The starting design is a 71-residue, three-helix minibinder that lays its third helix across a mostly helical face of its target, a DUF2200 domain-containing protein from the Terrabacteria group.

Target sequence: MGDDLSSVFKKVTRKGRTKEELAEVICWLTQLDTTELEQTITSTQTLAEFFAKIKLNPKANLIKGKVCGIQVEVLADPFLRKVRYLDKLVDELAQGKPMAKVLRT

Starting binder: QSLEMKEADKLYKKHYPEFKKFVEENEDDDELRSKFVDFMIKIFKKNGIDISKDEAEAYYLFLIIIIILKN

The two are predicted to dock like this:
Amino acid sequence: MGDDLSSVFKKVTRKGRTKEELAEVICWLTQLDTTELEQTITSTQTLAEFFAKIKLNPKANLIKGKVCGIQVEVLADPFLRKVRYLDKLVDELAQGKPMAKVLRT
Amino acid sequence: QSLEMKEADKLYKKHYPEFKKFVEENEDDDELRSKFVDFMIKIFKKNGIDISKDEAEAYYLFLIIIIILKN
């Protein structure tokens, strides 16, 4: 029963963002279609399993900048790099950026 | 530092109801991410597993995606 201002769920809804837009961001990054994403979310019970199924969009290398003070390109661990790419896009979505800017098309 | 991710995943699954409740009860808090990270690190430490801030933030992202897309 709190205000809509601070949670990621509330920020998405409050800024006119939808779970469909979040799914679209994830599908763009992971190259999954909607059905594959739903199956992944339903069947995935671990963080490792979730990110192991991801083959990054080749355009992910256009994702630049920081999220919470961390440059996305400084991470040597390929697993954490995938996490930080997604983290950056979700942050941009929550900030209200146009989908055309979020989905480096 | 991808060592012991399977052990971390098992503990995450065991405590998923507590993590979900924490996020849902604090969804209007501007500091939810940092507070969740501290909460998760504390629970993991009580169970003998040290996780990094980076790993806890990865679990936060994973958790919020699950909550949003399953609702």

Along helix 3, binder L61, F62, I65, I68 and L69 cover a nonpolar surface that includes target F9, L22, I26, I41, L47, F50 and L86. Near the start of that helix, binder D54 and E57 form salt bridges with target R84. Helix 1 sets M5, D9 and K13 against the target's Q45 to A48 stretch, while R33 on helix 2 pairs with target D87.

None of these binders has been made or assayed; the structures and binding effects are all predictions. Each mutant is built on, and compared with, the best design so far, the incumbent.

## Mutant 1

E27K/E55M is predicted to improve binding. Binder E27, in a loop, only grazes target F9 and K10, whereas the lysine lies against F9. On helix 3, E55 has no lasting partner, but methionine reaches target F79. Both edits bring aliphatic carbon to an aromatic ring, so either could account for the gain. Both are carried forward.

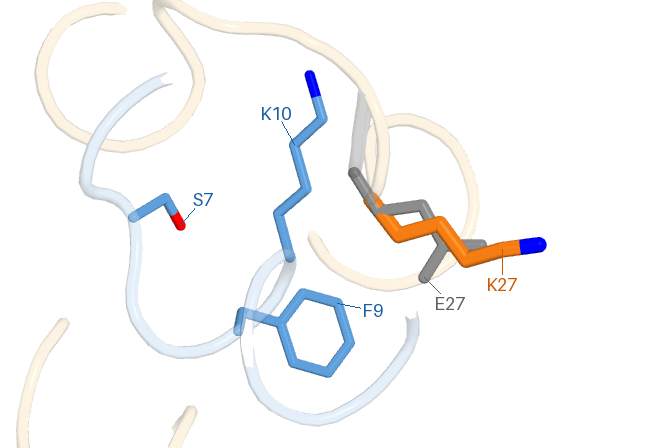
E27K near target S7, F9 and K10, with the old side chain gray, the new one orange and target residues blue. Each close-up shows one of several predicted models, with close polar atoms joined by dashes; the text counts only contacts that most of the models share.

## Mutant 2

I64T/I67L leaves predicted affinity about the same. On helix 3, I64 brushes target V8, and the threonine rests on target F9 instead. Leucine at 67 meets F9 just as isoleucine does, so that ring stays covered. The incumbent stands.

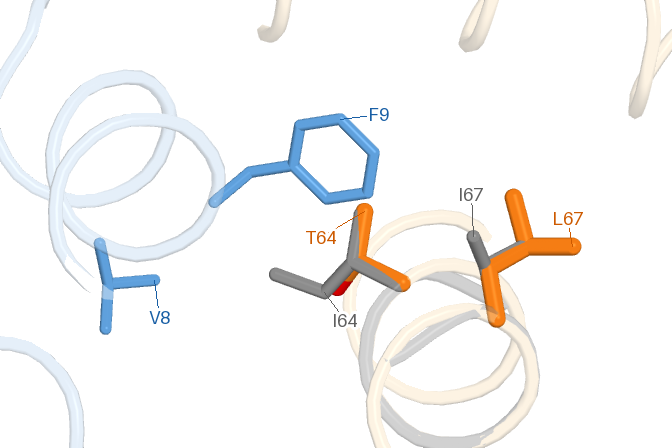
I64T and I67L beside target V8 and F9.

## Mutant 3

D28Y/I66H is disfavored by the calculation. Binder loop residue 28 trades a salt bridge with target R14 for contact with target V8 and K11, while H66 stays on target I41 and adds a hydrogen bond to its backbone. The binder shifts, separating its K27 from target F9 and its D30 from target K10. The disturbed loop may be the cost, though neither edit is isolated.

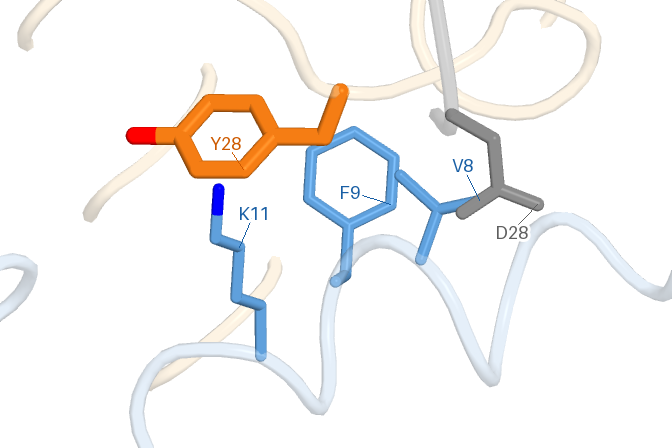
D28Y near target V8, F9 and K11, with the old binder laid onto the new pose.

## Mutant 4

E57L/I64M is expected neither to help nor to hurt. Leucine at 57 forfeits the salt bridge to target R84 but lies against target V83, R84 and D87. Farther along helix 3, methionine reaches target V8, F9 and V90. The added nonpolar contact may offset the lost charge pair. Neither edit is kept.

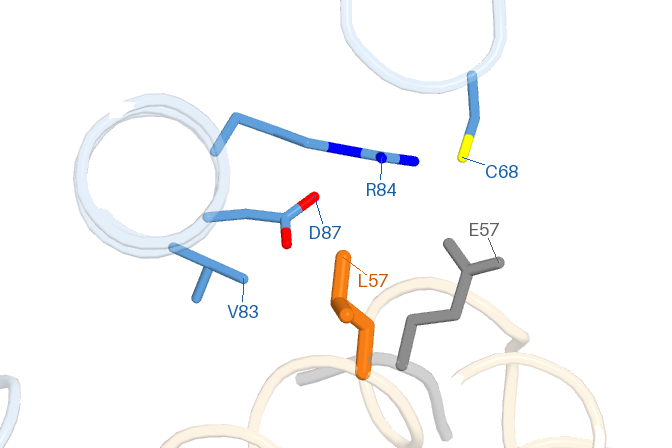
E57L among target C68, V83, R84 and D87.

## Mutant 5

With M5V/E57D, predicted affinity is far lower. Valine on helix 1 retains methionine's partners, target A48 and F79. Aspartate still pairs with target R84, but its shorter side chain puts the carboxylate near target D87, where repulsion is plausible. Binder D28 also loses its salt bridge with target R14.

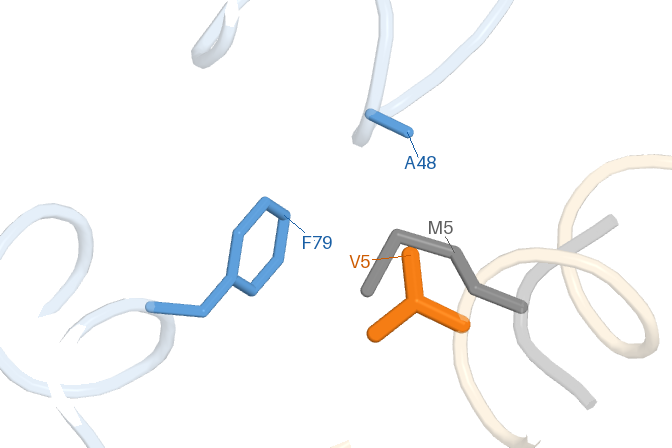
M5V against target A48 and F79.

## Mutant 6

E57D/K70V is predicted to impair binding. At the end of helix 3, valine touches target I41 as lysine does. Binder D57 again holds target R84 while sitting close to target D87. Two setbacks sharing this arrangement cast suspicion on the aspartate, although it is not tested alone.

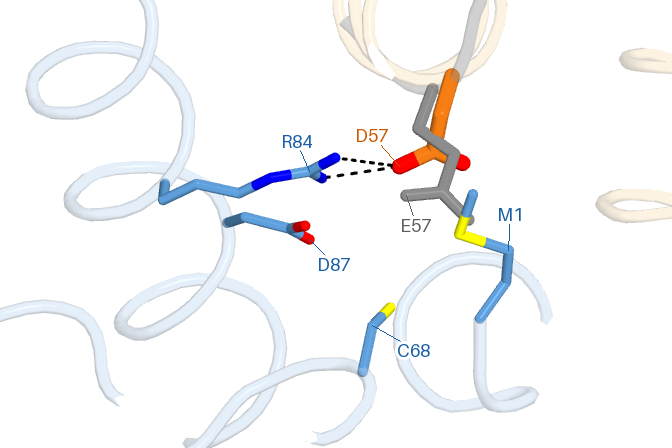
E57D with target C68, R84 and D87.

## Mutant 7

Q1S/D50K is neither favored nor disfavored by the calculation. The binder's first residue gives up only a glancing approach to target A48 and A52, and loop position 50 has no persistent partner with either charge. Both seem too peripheral to matter.

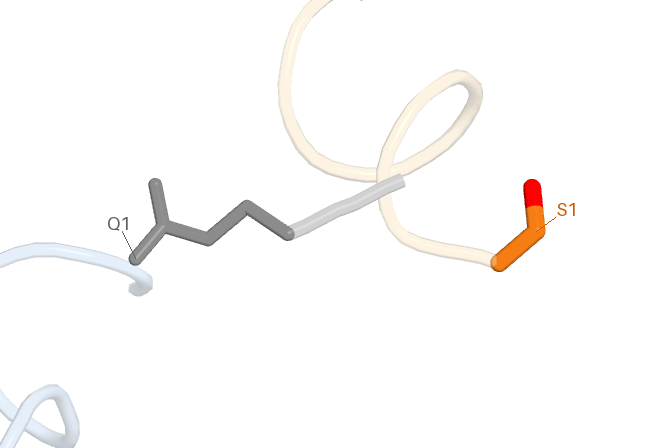
Q1S, with the old binder laid onto the new pose and no target residue close enough to draw.

## Mutant 8

M5F/F62I is expected to hurt. Binder F62 spreads across target T44, Q45, T46, L47 and F50; isoleucine keeps the last two and reaches target F51, but leaves the loop uncovered. Phenylalanine at 5 holds target F79 and lets go of A48, and binder D9 loses its hydrogen bond to the target's L47 backbone. Either edit could be loosening this edge of the interface.

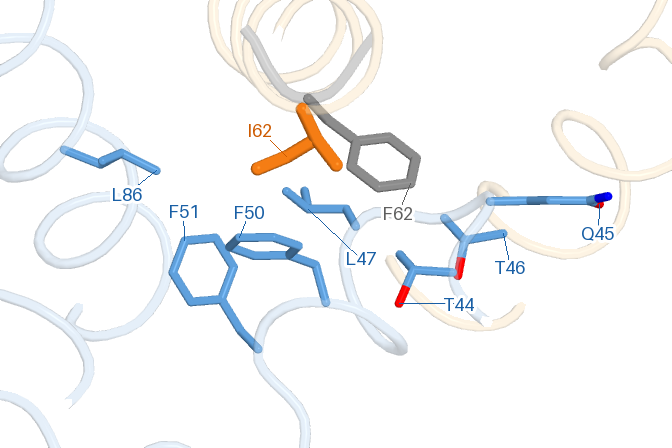
F62I beside target T44 to L47, F50 and F51.

## Mutant 9

D30Y/R33H makes little difference to predicted binding. Binder D30 loses its salt bridge to target K10, and the tyrosine merely skims target S6. Histidine at 33 loosens the contact with target C68 and drops the pairing with target D87, but also removes a positive charge from beside target R84. That relief may balance the losses.

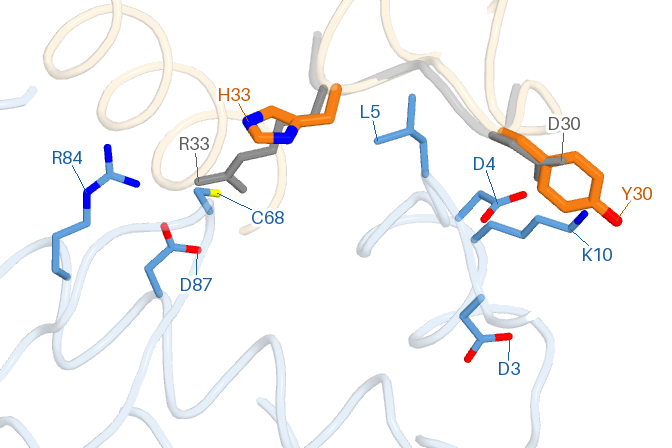
R33H and D30Y near target K10, C68, R84 and D87.

## Mutant 10

F62W/I66H is favored by the calculation. Tryptophan keeps target T46, L47 and F50 while releasing T44 and Q45, and histidine takes isoleucine's place on target I41. Nearby, binder K13 gains a hydrogen bond to the target's T44 backbone, and binder L69 reaches target L37. The broader indole may suit this patch, particularly since mutant 3 also carries I66H and loses, but the credit cannot be divided. Both edits join the incumbent.

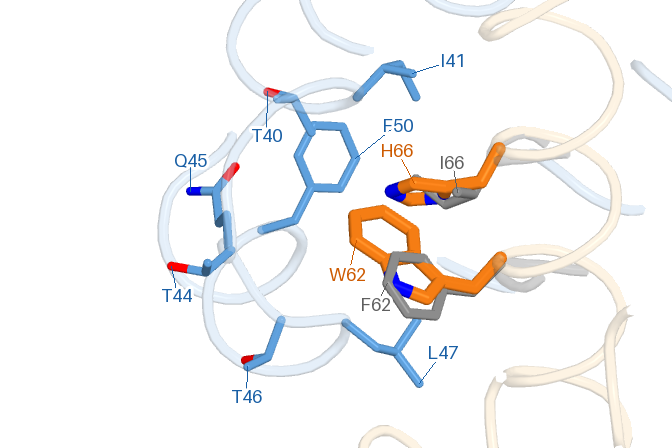
F62W and I66H against target I41, T44 to L47 and F50.

## Mutant 11

With D28Y/K70R, predicted affinity holds level. Tyrosine replaces the salt bridge to target R14 with packing against that same arginine, perhaps a fair exchange. Binder R70 stays on target I41 and hydrogen bonds to its backbone. Neither edit is adopted.

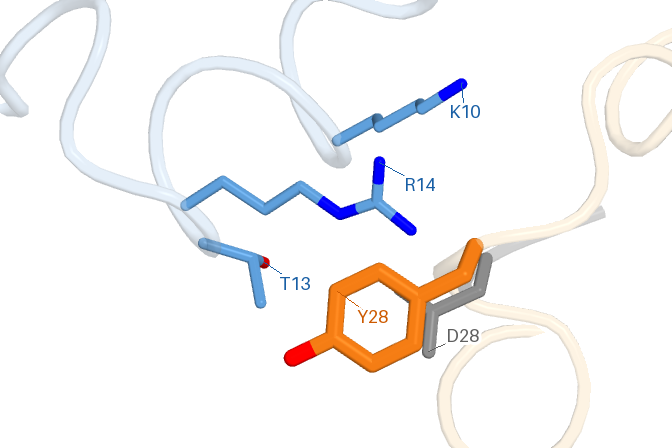
D28Y beside target K10, T13 and R14.

## Mutant 12

D54E/L61S is predicted to impair binding severely. Binder L61 lies on target L86, D87 and V90, where serine offers only a hydrogen bond to D87. Glutamate at 54 loses both the contact with target L80 and the salt bridge to target R84, leaving a backbone hydrogen bond to R84. Giving up a nonpolar anchor and a charge pair together probably explains the size of the drop.

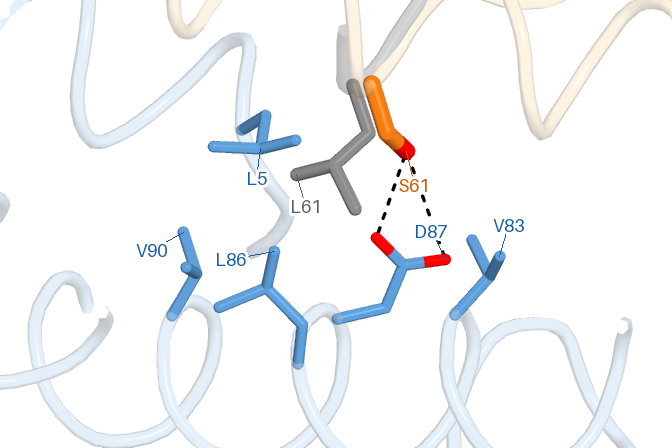
L61S facing target L86, D87 and V90.

## Mutant 13

D9E/N71D is computed to be roughly neutral. The longer acid on helix 1 still touches target T46, but moves its hydrogen bond from there to the target's A48 backbone. The binder's last residue loses a backbone hydrogen bond to target K19, apparently at little cost.

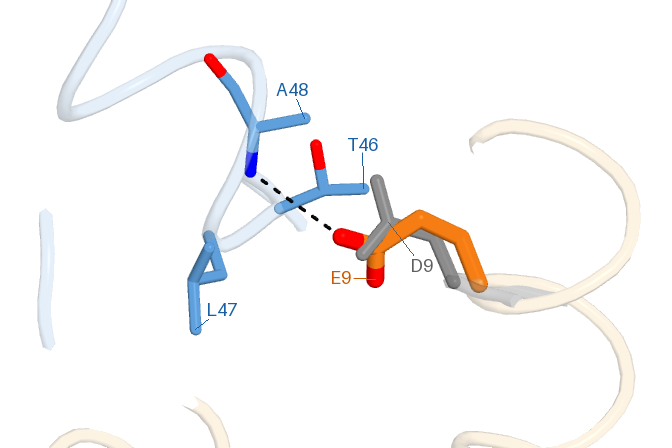
D9E alongside target T46, L47 and A48.

## Mutant 14

M5F/V23A scarcely moves predicted affinity. Phenylalanine keeps target A48 and F79 and adds L47, but binder M55 comes off target F79, so the changes may cancel. Position 23 only brushes target F9 with either side chain. This tolerance of M5F hints that F62I is the trouble in mutant 8, though the background differs.

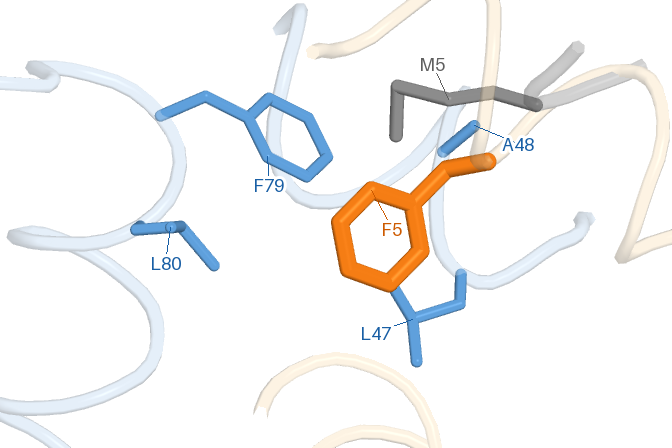
M5F among target L47, A48, F79 and L80.

## Mutant 15

For Y60F/K70L, the calculation shows no preference. Removing the hydroxyl at binder position 60 exchanges a hydrogen bond to the target's L5 backbone for nonpolar contact with that residue. Leucine at 70 rests on target I41 much as lysine does, suggesting that the charge there is dispensable.

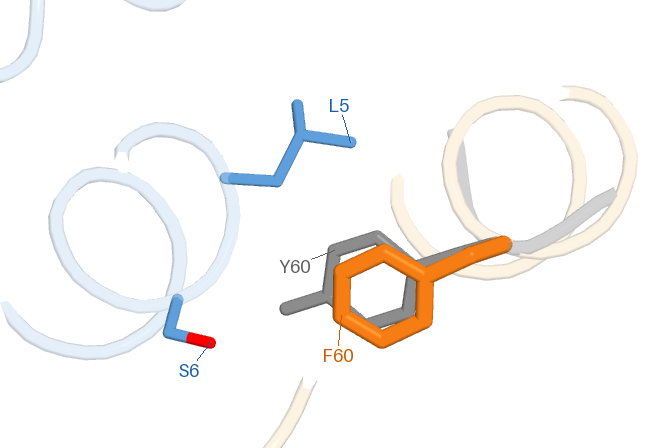
Y60F next to target L5 and S6.

## Mutant 16

D30H/Y59V is expected to hurt badly. Histidine finds no stable partner in place of the salt bridge to target K10, and valine hardly reaches target L47, on which the tyrosine rests. Since mutant 9 loses the same salt bridge harmlessly, the smaller, less helix-friendly residue at 59 is the likelier cause, though it is not isolated.

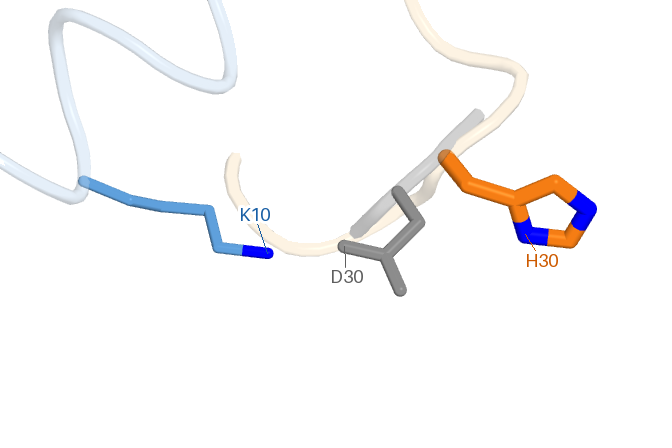
D30H near target K10.

## Mutant 17

L61I/I68V gives lower predicted affinity. Isoleucine at 61 keeps target L86 and D87 but misses V90; valine at 68 keeps target F9, K19 and L22 but misses V12. Both edits look conservative, yet each trims the nonpolar coverage from helix 3, which plausibly accounts for the loss.

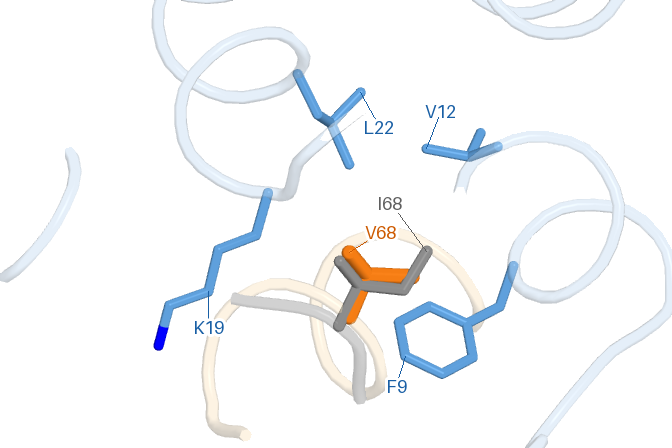
I68V among target F9, V12, K19 and L22.

## Mutant 18

D9Y/L61M is disfavored by the calculation. Methionine keeps target L86 but turns from D87 and V90 toward L5, F51 and V83. Tyrosine at 9 exchanges the hydrogen bond with target T46 for one to the Q45 backbone, and binder K13 loses its bond to the target's T44 backbone. Either edit may be responsible, but once again replacing binder L61 costs the contact with target V90.

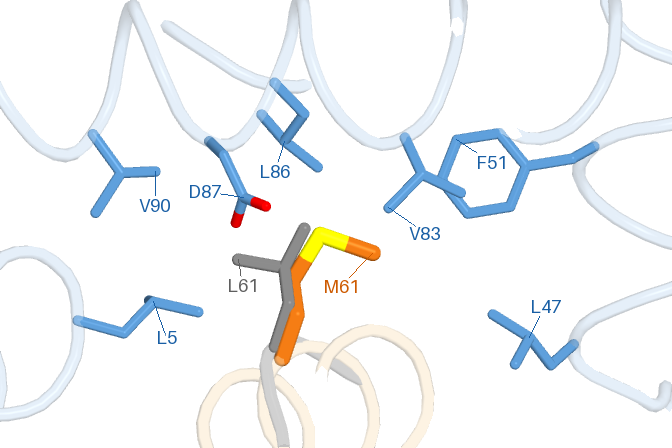
L61M surrounded by target L5, F51, V83, L86, D87 and V90.

## Mutant 19

D9N/W62L is predicted to bind about as well as the incumbent. The binder settles into a different pose, with leucine keeping target L47 and exchanging T46 and F50 for A48, F51, F79 and V83. Asparagine at 9 leaves target T46 for A48. The new nonpolar contacts may compensate for the missing indole, and the incumbent is retained.

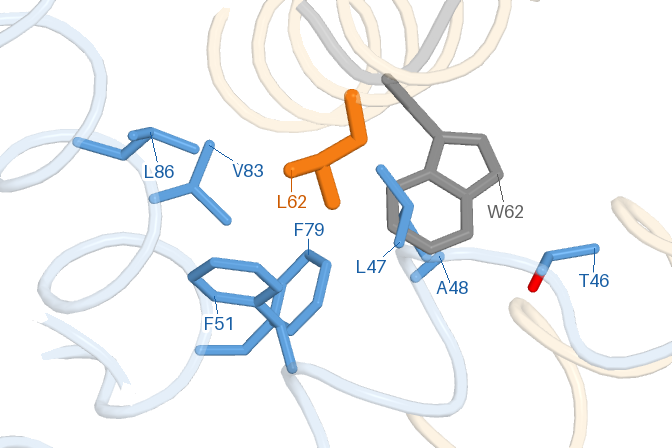
W62L among target T46, L47, A48, F51, F79 and V83.

## The overall best design

Mutant 10 is the best of the run. It carries E27K/E55M/F62W/I66H, its modelled interface is confident, and the calculation strongly favors it over the start.

Final binder: QSLEMKEADKLYKKHYPEFKKFVEENKDDDELRSKFVDFMIKIFKKNGIDISKDMAEAYYLWLIIHIILKN

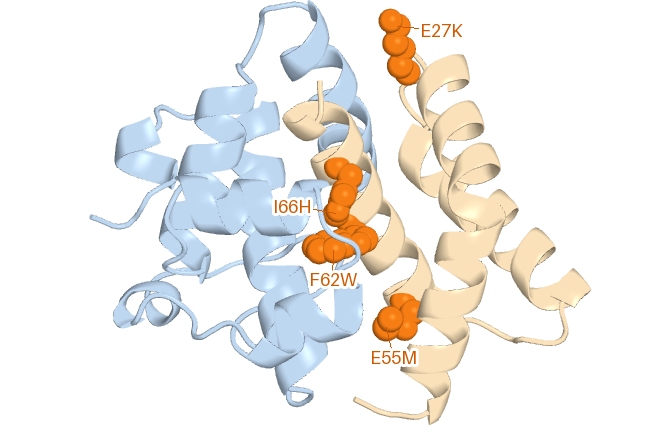
The final complex, with the target pale blue, the binder pale orange and the side chains that differ from the start as orange spheres.

## What this target wants

The predictions favor a helix with a long nonpolar face: binder L61 on target L86 and V90, I65 on target I26, I68 among target F9, V12 and L22, and L69 on target L37 and I41. They also favor bulky rings around target L47, supplied by binder Y59 and W62, although leucine at 62 matches tryptophan in a shifted pose. At the margins, the best design has binder M55 on target F79, K27 on target F9 and H66 on target I41.

Among polar contacts, the favored arrangement pairs binder D54 and E57 with target R84, and hydrogen bonds binder D9 and K13 to the target's T44 to T46 loop. The binder's termini and positions 50 and 64 look permissive, and 70 accepts arginine or leucine.

The predictions argue against aspartate at binder position 57, close to target D87, and against serine, isoleucine or methionine at 61. Valine at 59 or 68 and isoleucine at 62 are also suspect. Because every mutant carries two edits, these preferences are inferences, firmest at 57 and 61, where the pattern repeats.